# Design review: a nanobody against a bacterial DUF4326 domain-containing protein

The nanobody covered a mostly helical surface of its target, a bacterial DUF4326 domain-containing protein. Two helical stretches, well apart in sequence, formed most of this surface, and the target's N-terminus contributed as well. The site mixed nonpolar side chains with both acidic and basic ones.

Target sequence: MPTRIQRRRTKGWRMPPNTKYVGRPTQWGNPFTVGEEIPFLPGRKVADKRHAFSLFVGHAPLQAQLVIATRMNLRGFDLACWCPLDQPCHADVLLEIANA

Starting nanobody sequence: DVQLVESGGGLVQAGGSLRLSCAASGFTISKYWMYWGRQAPGKGREWVSFILPRGGITAYASSVKGRFTISRDNAKNTLYLQMNNLKPEDTALYYCAKLDLRYVPPLISWGQGTQVTVSS

Here is the predicted structure of the unmutated complex.
Amino acid sequence: MPTRIQRRRTKGWRMPPNTKYVGRPTQWGNPFTVGEEIPFLPGRKVADKRHAFSLFVGHAPLQAQLVIATRMNLRGFDLACWCPLDQPCHADVLLEIANA
Amino acid sequence: DVQLVESGGGLVQAGGSLRLSCAASGFTISKYWMYWGRQAPGKGREWVSFILPRGGITAYASSVKGRFTISRDNAKNTLYLQMNNLKPEDTALYYCAKLDLRYVPPLISWGQGTQVTVSS
């Protein structure tokens, strides 16, 4: 079962086999950036990382092109990002979409 | 075959609480993205809260964060929304929904909704 992997900066860390990086600047990165305006809510800003995650949960499944690309390119792969594993992140959403 | 039946709505004063229920049949709720949406008079439908099958991860719209809690009881195949500190702007028809990601685009199944009216 594909899982989320935390990418690390520690010496000797290497991307595991069968793993794809899904953070910025890849096409898979969460487009909702802390401190920046929410594109479909003018005047409203992304308050924190949890808010960015919540916006991605509501947005990503409804983007047909993203859903198709995620299934075609990410299905069956572990997904890596910088986020700690004890916190939800956009990669959790991509895992759900890709492996549905 | 898939059925979602919402209940627990009603009239409540601002600051009050309500607990909505969504009884599901024809599928196992723990295997799907489940969410609550709402539609206020004269406005479009907006999502309120999600619960994901993987690890029961939850998400909330910013307008309800800290006041609403989504949960599920897998033994009863029932989804819940605990709504605390209700405000007049929470007045809406609340819908339970199932999101089936096996389809492209995803297939959404909706219940009929339950009315929540918050008086000032």
């Amino acid at each position: 079962m594909p899982t989320r992997i935390q990418r690390r900066r520690t010496k000797g860390w290497r991307m595991p086999p069968n793993t794809k990086y899904v953070g910025r600047p890849t096409q898979w990165g969460n487009p909702f950036t802390v401190g920046e305006e929410i594109p479909f809510l003018p005047g409203r800003k992304v308050a924190d990382k949890r808010h960015a995650f919540s916006l991605f949960v509501g947005h990503a499944p409804l983007q047909a092109q993203l859903v198709i690309a995620t299934r075609m390119n990410l299905r069956g792969f572990d997904l890596a990002c910088w986020c700690p594993l004890d916190q939800p992140c956009h990669a959790d959403v991509l895992l759900e979409i890709a492996n549905a | 075959d898939v059925q979602l039946v919402e209940s627990g709505g009603g009239l409540v004063q601002a600051g009050g609480s309500l607990r909505l229920s969504c009884a599901a049949s024809g599928f196992t709720i723990s295997k799907y993205w489940m969410y609550w949406g709402r539609q206020a008079p004269g406005k479009g439908r907006e999502w309120v809260s999600f619960i994901l099958p993987r690890g029961g991860i939850t998400a909330y719209a910013s307008s309800v964060k800290g006041r609403f809690t989504i949960s599920r009881d897998n033994a009863k195949n029932t989804l819940y929304l605990q709504m605390n500190n209700l405000k007049p702007e929470d007045t809406a028809l609340y819908y339970c929904a199932k999101l089936d990601l096996r389809y492209v685009p995803p297939l959404i199944s909706w219940g009929q909704g339950t009315q929540v009216t918050v008086s000032s």

All structures and outcomes described here were predictions, with no experimental affinity measurements behind them. Residues are numbered sequentially along each chain, without an antibody numbering scheme.

In the starting complex, the binder's CDR1 laid W33 across target V57, P61, V93 and E96, while framework W47 rested on target S54 and G58. CDR2 touched both helical stretches, and CDR3 reached toward target I68 and R71. Each candidate made one mutation in the binder and was compared with the reference, the best design up to that point.

## Arginines in CDR3 and CDR2

R102→S shortened a CDR3 residue whose backbone had formed a hydrogen bond with target R71. The candidate ranked worse than the starting design and was set aside. Serine only grazed target R71 and A100, and the hydrogen bond was gone. Since that bond had come from the backbone, the side chain may have acted indirectly, through the shape of the loop.

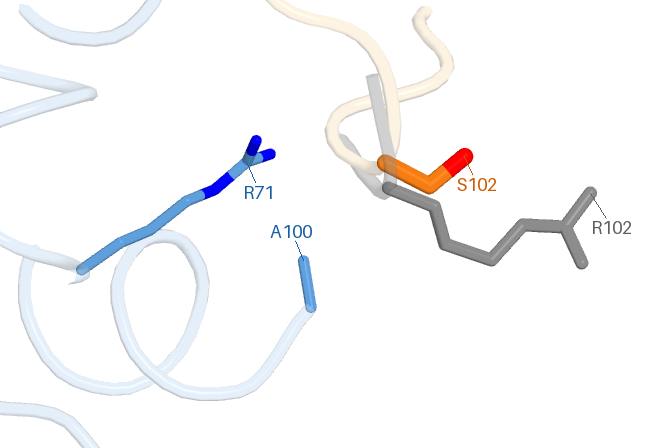
Binder R102→S beside target R71 and A100, with the old side chain in gray, the new one in orange and target residues in blue. Only one of the repeated predictions is pictured each time, with dashes for its possible hydrogen bonds; a bond that most other predictions lack is treated as absent in the text.

R54→Y replaced a CDR2 arginine that had lain against target L95 and E96. It had also formed a salt bridge and a backbone hydrogen bond with E96, and a hydrogen bond to the backbone of target P2. The mutation was predicted to destabilize the complex severely and was dropped. No reliable binding arrangement emerged, so the cause remained uncertain, although a broad, rigid ring might fit poorly where a flexible chain had been.

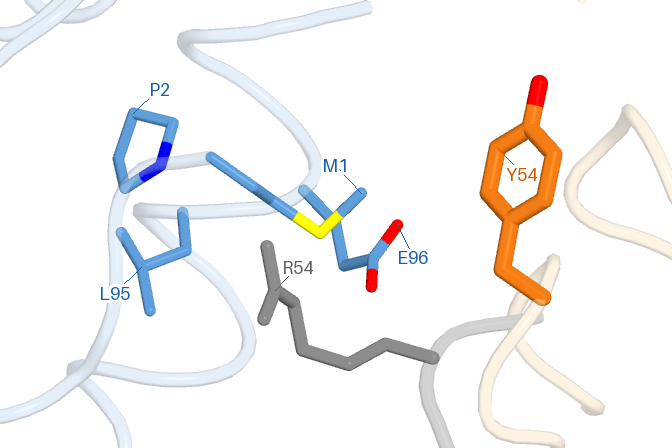
Binder R54→Y with target M1, P2, L95 and E96.

## Nonpolar contacts on the target helices

F50→N put a small polar amide in place of a CDR2 ring that had covered target V57 and G58. Predicted affinity fell sharply, and the reference kept phenylalanine. The nanobody could not be placed on the target with confidence. A glycine leaves a flat spot on a helix that suits an aromatic ring, and asparagine was probably too small and polar to cover it.

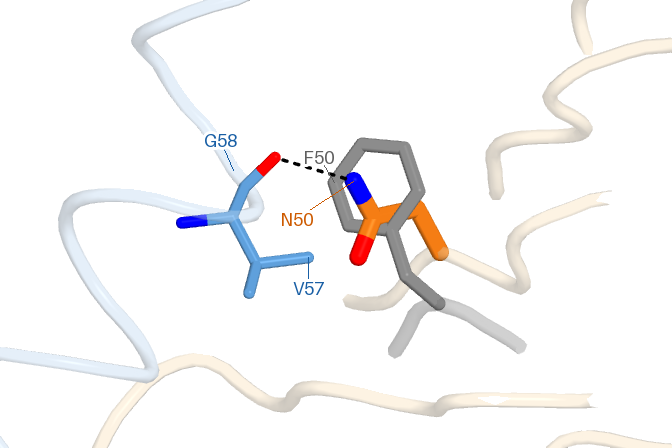
Binder F50→N with target V57 and G58.

V104→D introduced a charge in CDR3, where valine had sat against target V67 and I68. This candidate ranked far worse and was discarded. It too gave no dependable arrangement to inspect. The likely cost was that of stripping water from a carboxylate to bring it against nonpolar side chains.

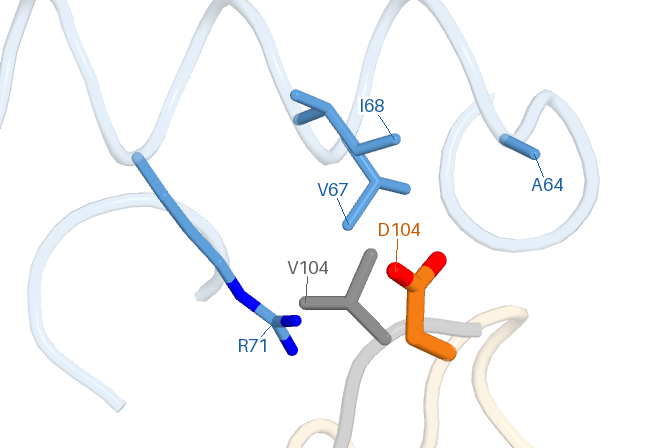
Binder V104→D with target A64, V67, I68 and R71.

## CDR2 beside target F53 and D92

I57→L moved the branch point of a CDR2 side chain that had touched target F53 and D92. The mutation was predicted to stabilize the complex, and this candidate became the reference. Leucine touched the same two residues, so the contacts did not explain the gain. Branching farther from the backbone may have given a more comfortable fit at the same size.

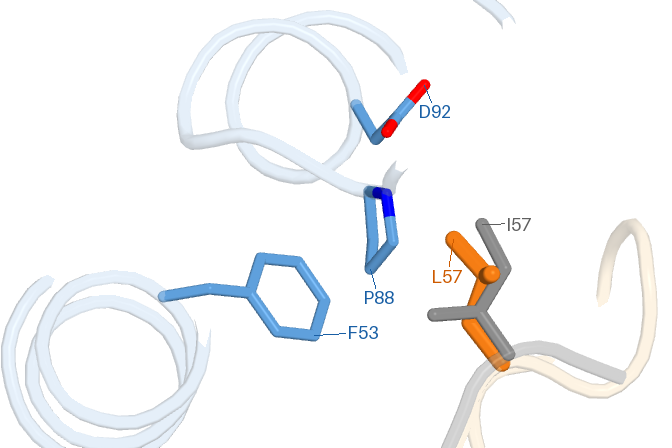
Binder I57→L with target F53, P88 and D92.

G55→K added a long, basic side chain at a CDR2 position that had made no consistent contact with the target. Predicted affinity rose, and the mutation was carried forward alongside L57. The lysine formed a salt bridge with target D92. It probably helped by reaching a part of the surface that glycine, with no side chain, had left unused.

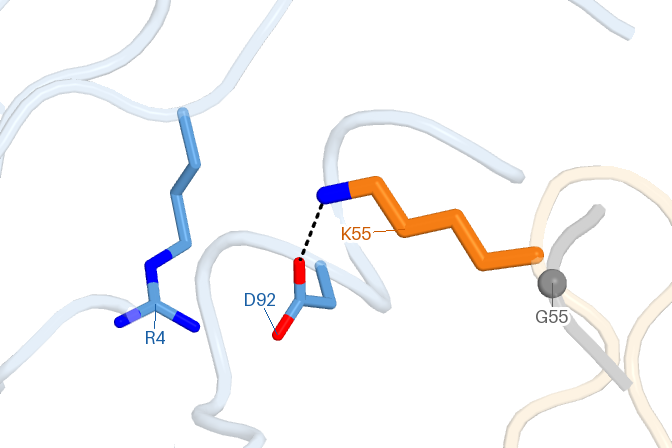
Binder G55→K with target R4 and D92.

L57→I restored the original residue at a position where leucine, in the current reference, contacted target F53, P88 and D92. The reversion ranked worse, so leucine stayed. Isoleucine reached all the same partners. The preference for leucine had survived the arrival of binder K55 and again seemed a matter of shape.

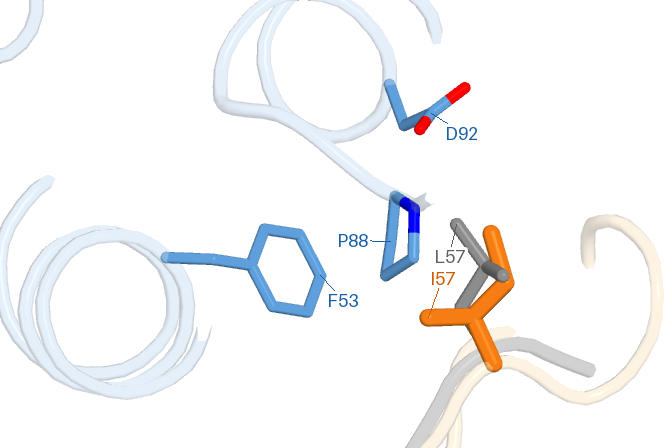
Binder L57→I with target F53, P88 and D92.

## CDR3 beside target I68 and R71

R102→A trimmed the CDR3 arginine, whose backbone still hydrogen-bonded to target R71, down to a methyl group. Predicted binding was essentially unchanged, and the reference retained arginine. Alanine lost the bond and only brushed R71. That bond therefore looked dispensable, and its loss alone was a poor explanation for the earlier serine result, although the two mutations had been made in different references.

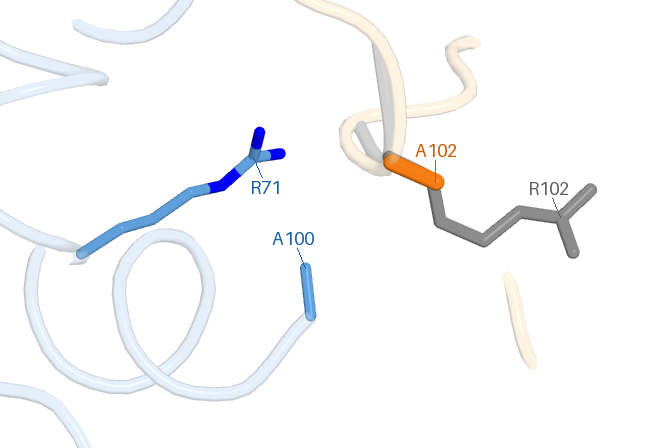
Binder R102→A with target R71 and A100.

V104→D was tried in the updated reference, where the valine rested on target A64 and I68. It was predicted to diminish binding greatly and was rejected. This time the contacts could be examined: aspartate stayed against target I68 but no longer engaged A64. Large losses in both backgrounds suggested that this nonpolar patch was a poor place for a negative charge.

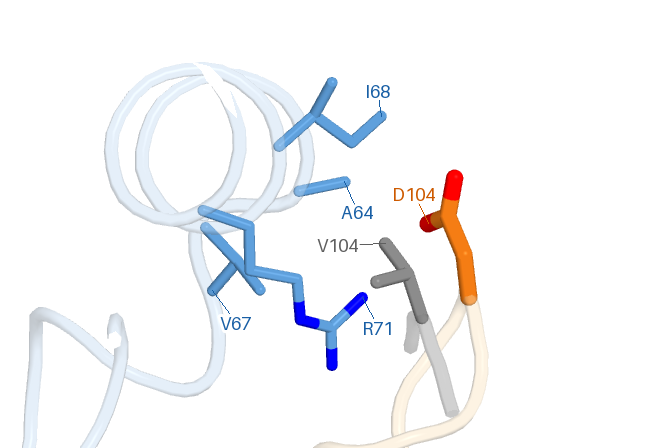
Binder V104→D shown with target A64, V67, I68 and R71.

Y103→F removed the hydroxyl from a CDR3 ring that had made only glancing contact with target R71. The candidate ranked about level with the reference and was not adopted. Phenylalanine stayed just as marginal, while elsewhere binder S62 gained a hydrogen bond to target H51. The hydroxyl apparently contributed little to the interface.

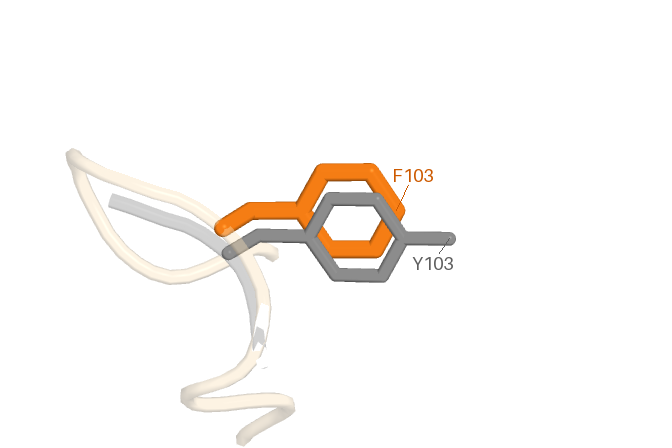
Binder Y103→F, with no target residue near enough to be drawn.

## The flanks of CDR2

F50→N was repeated with binder K55 and L57 in place and the phenylalanine still covering target V57 and G58. It was predicted to destabilize the complex strongly, and the reference stood. Asparagine kept contact with V57 alone, and binder W47 also lost its hold on target G58. Binder K55, meanwhile, came close to the like-charged target R4. The ring thus seemed both to cover the helix and to help seat neighboring parts of the binder.

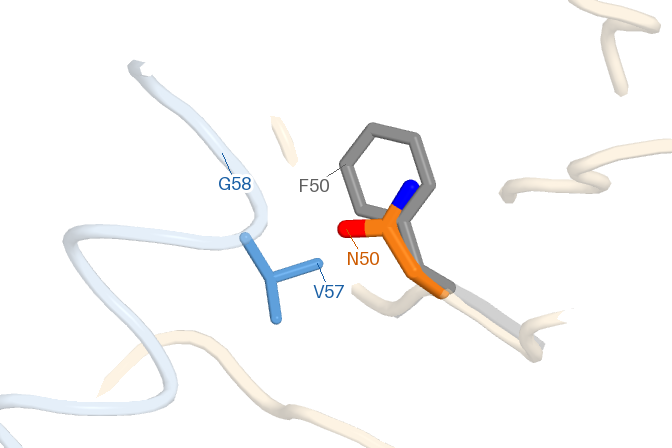
Binder F50→N shown with target V57 and G58.

T58→W placed a large ring on a CDR2 residue whose backbone had hydrogen-bonded to target R50. Predicted affinity fell, so threonine was kept. Tryptophan preserved the bond and also leaned on R50, and binder R54 gained a salt bridge with target E96. However, binder W47 lost contact with target G58, and target E96 lost both its contact with binder L52 and its hydrogen bond to the backbone of binder R54. Making room for the ring may have shifted the binder enough to outweigh the gains.

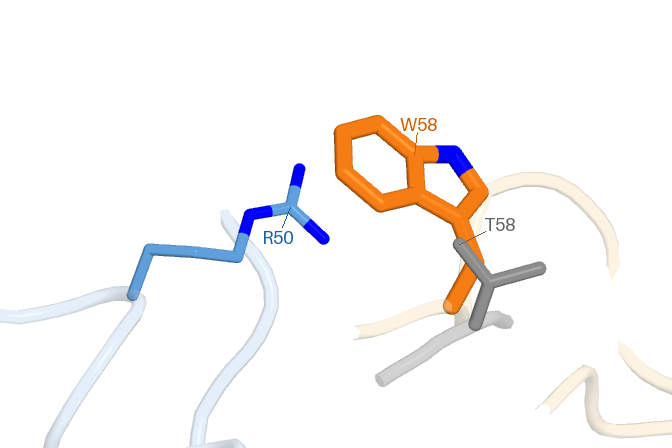
Binder T58→W with target R50.

## CDR2 at the target's N-terminus and C-terminal helix

R54→L exchanged the CDR2 arginine for a shorter, nonpolar residue. In this reference the arginine had touched target M1 and E96, hydrogen-bonded to the backbone of target P2, and used its own backbone to bond with E96. The mutation was predicted to boost binding and joined K55 and L57 in a new reference.

Leucine gave up the bond to P2 but kept the other contacts and added target N99. The backbone of binder K55 also gained a hydrogen bond to target E96. Despite the nearby acid, position 54 evidently needed no positive charge. An aliphatic chain that fitted the surface seemed to serve better than arginine or the bulkier tyrosine.

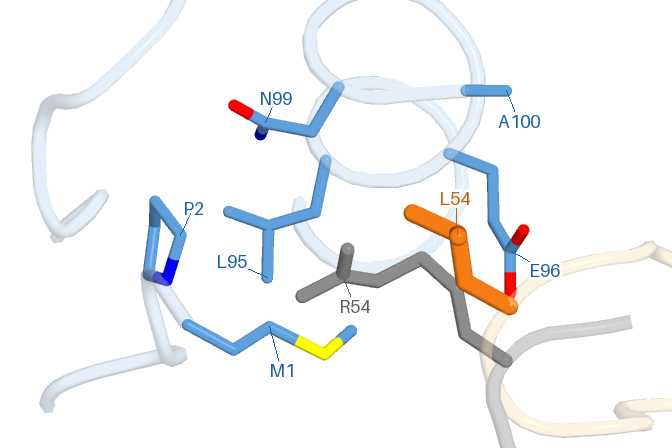
Binder R54→L with target M1, P2, L95, E96, N99 and A100.

K55→F substituted an aromatic ring for the lysine, which had held a salt bridge to target D92 and a backbone hydrogen bond to target E96. Predicted affinity stayed about the same, and lysine remained in the reference. Phenylalanine kept the backbone bond and settled against target M1, L95 and E96. Elsewhere, binder F50 lost contact with target G58, as did binder L101 with target I97. The new packing appeared to make up for these losses and the missing salt bridge.

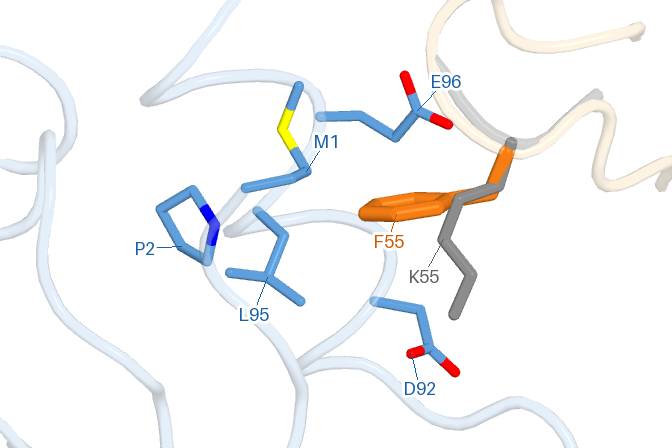
Binder K55→F with target M1, P2, D92, L95 and E96.

L54→V shortened the side chain that had spanned target M1, E96 and N99. The candidate ranked worse and was not kept. Valine retained only the packing and backbone hydrogen bond with E96. Binder K55 lost its bonds to target D92 and E96, and binder W33 parted from target I97, though the backbone of binder R102 regained its bond to target R71. Valine was probably too short to fill the site, and its branching near the backbone may have disturbed the adjacent lysine.

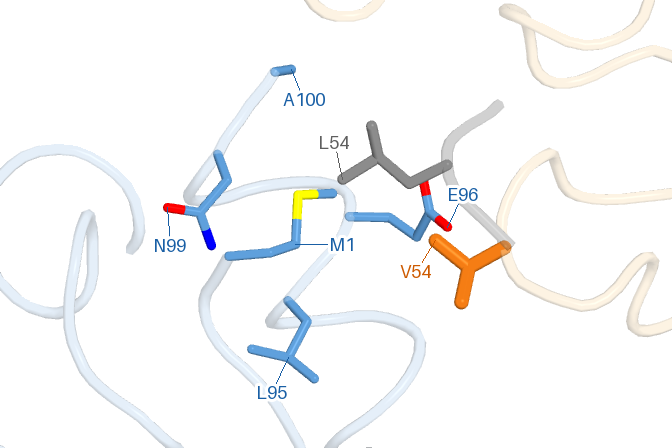
Binder L54→V with target M1, L95, E96, N99 and A100.

K55→R changed the basic group on the residue that had paired with target D92 and bonded through its backbone to target E96. The predicted stability of the complex hardly moved, and the reference was left as it was. Arginine kept the salt bridge but lost the backbone bond and approached the positive charge of target R4.

Several other contacts shifted. Binder W33 gained a hydrogen bond to target E96 but left I97, and binder L54 traded target N99 for D92. Binder L52 left target E96, while binder R102 recovered its backbone bond to target R71. The gains and losses seemed roughly to cancel.

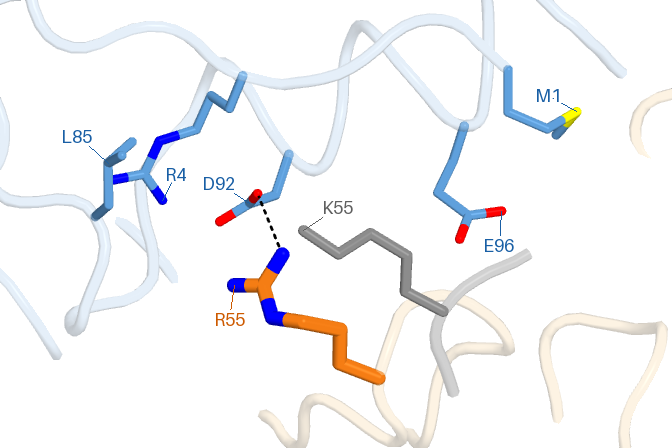
Binder K55→R with target M1, R4, L85, D92 and E96.

L57→I was revisited with binder L54 present and the leucine at 57 lying against target F53 and D92. The mutation was predicted to diminish binding, and leucine was retained. Isoleucine touched the same residues, but the salt bridge between binder K55 and target D92 disappeared. Leucine had now been favored in three backgrounds. The lost bridge could have contributed here, but the preference predated the lysine, which left side-chain shape as the likelier common cause.

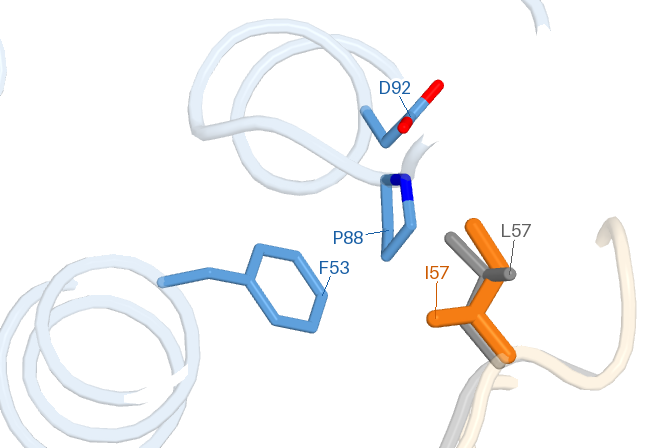
Binder L57→I shown with target F53, P88 and D92.

K55→I placed a branched, nonpolar side chain where lysine had made its salt bridge to target D92 and its backbone hydrogen bond to target E96. Predicted affinity fell, and the reference kept lysine. Isoleucine preserved only the backbone bond. Unlike phenylalanine, it gained no packing in exchange for the salt bridge, which probably accounted for the difference between these two nonpolar residues.

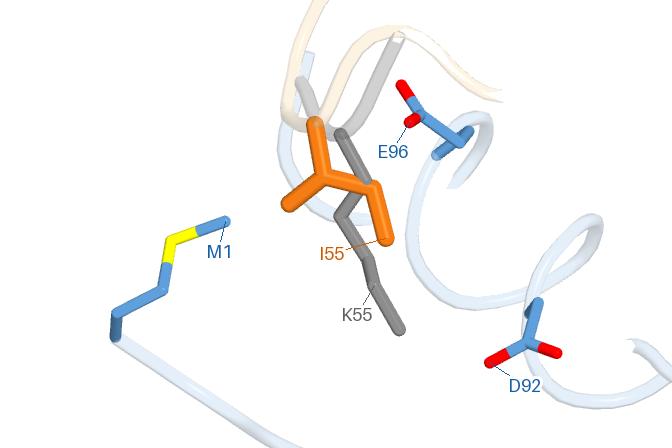
Binder K55→I with target M1, D92 and E96.

## The whole interface

The best design carried three CDR2 mutations: R54→L, G55→K and I57→L. It ranked far better than the starting nanobody, and its interface was predicted with confidence.

Final nanobody sequence: DVQLVESGGGLVQAGGSLRLSCAASGFTISKYWMYWGRQAPGKGREWVSFILPLKGLTAYASSVKGRFTISRDNAKNTLYLQMNNLKPEDTALYYCAKLDLRYVPPLISWGQGTQVTVSS

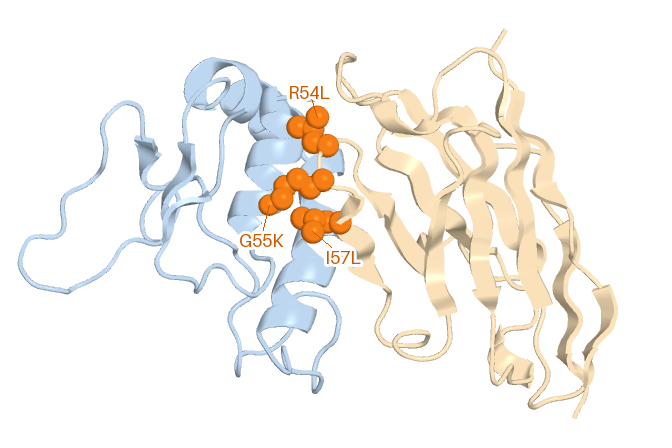
The whole final complex, with the target in pale blue, the binder in pale orange and the side chains that differ from the start as orange spheres.

The predictions favored a binder that covered the target's helices with nonpolar side chains. They supported keeping the aromatic binder F50 over target V57 and G58, and the small, nonpolar binder V104 against target A64 and I68. Binder W33, W47, L52, P53, A59, L99 and L101 completed the modelled interface, but they were never mutated and their individual importance remained untested.

Around the target's C-terminal helix, the predictions favored fit as much as charge. Leucine was preferred at binder position 54, where it spanned target M1, E96 and N99, and at binder position 57, beside target F53 and D92. Binder position 55 did best with a side chain that found a partner, either lysine or arginine pairing with target D92 or phenylalanine lying on target M1, L95 and E96. In the best design, the backbones of binder residues 54 and 55 both hydrogen-bonded to target E96.

Alanine at binder position 102 and phenylalanine at 103 were tolerated without benefit. The predictions disfavored serine at 102, tryptophan at 58, and the β-branched residues tried in CDR2, namely valine at 54 and isoleucine at 55 or 57. They weighed most heavily against a small polar residue at binder position 50, tyrosine at 54 and a negative charge at 104.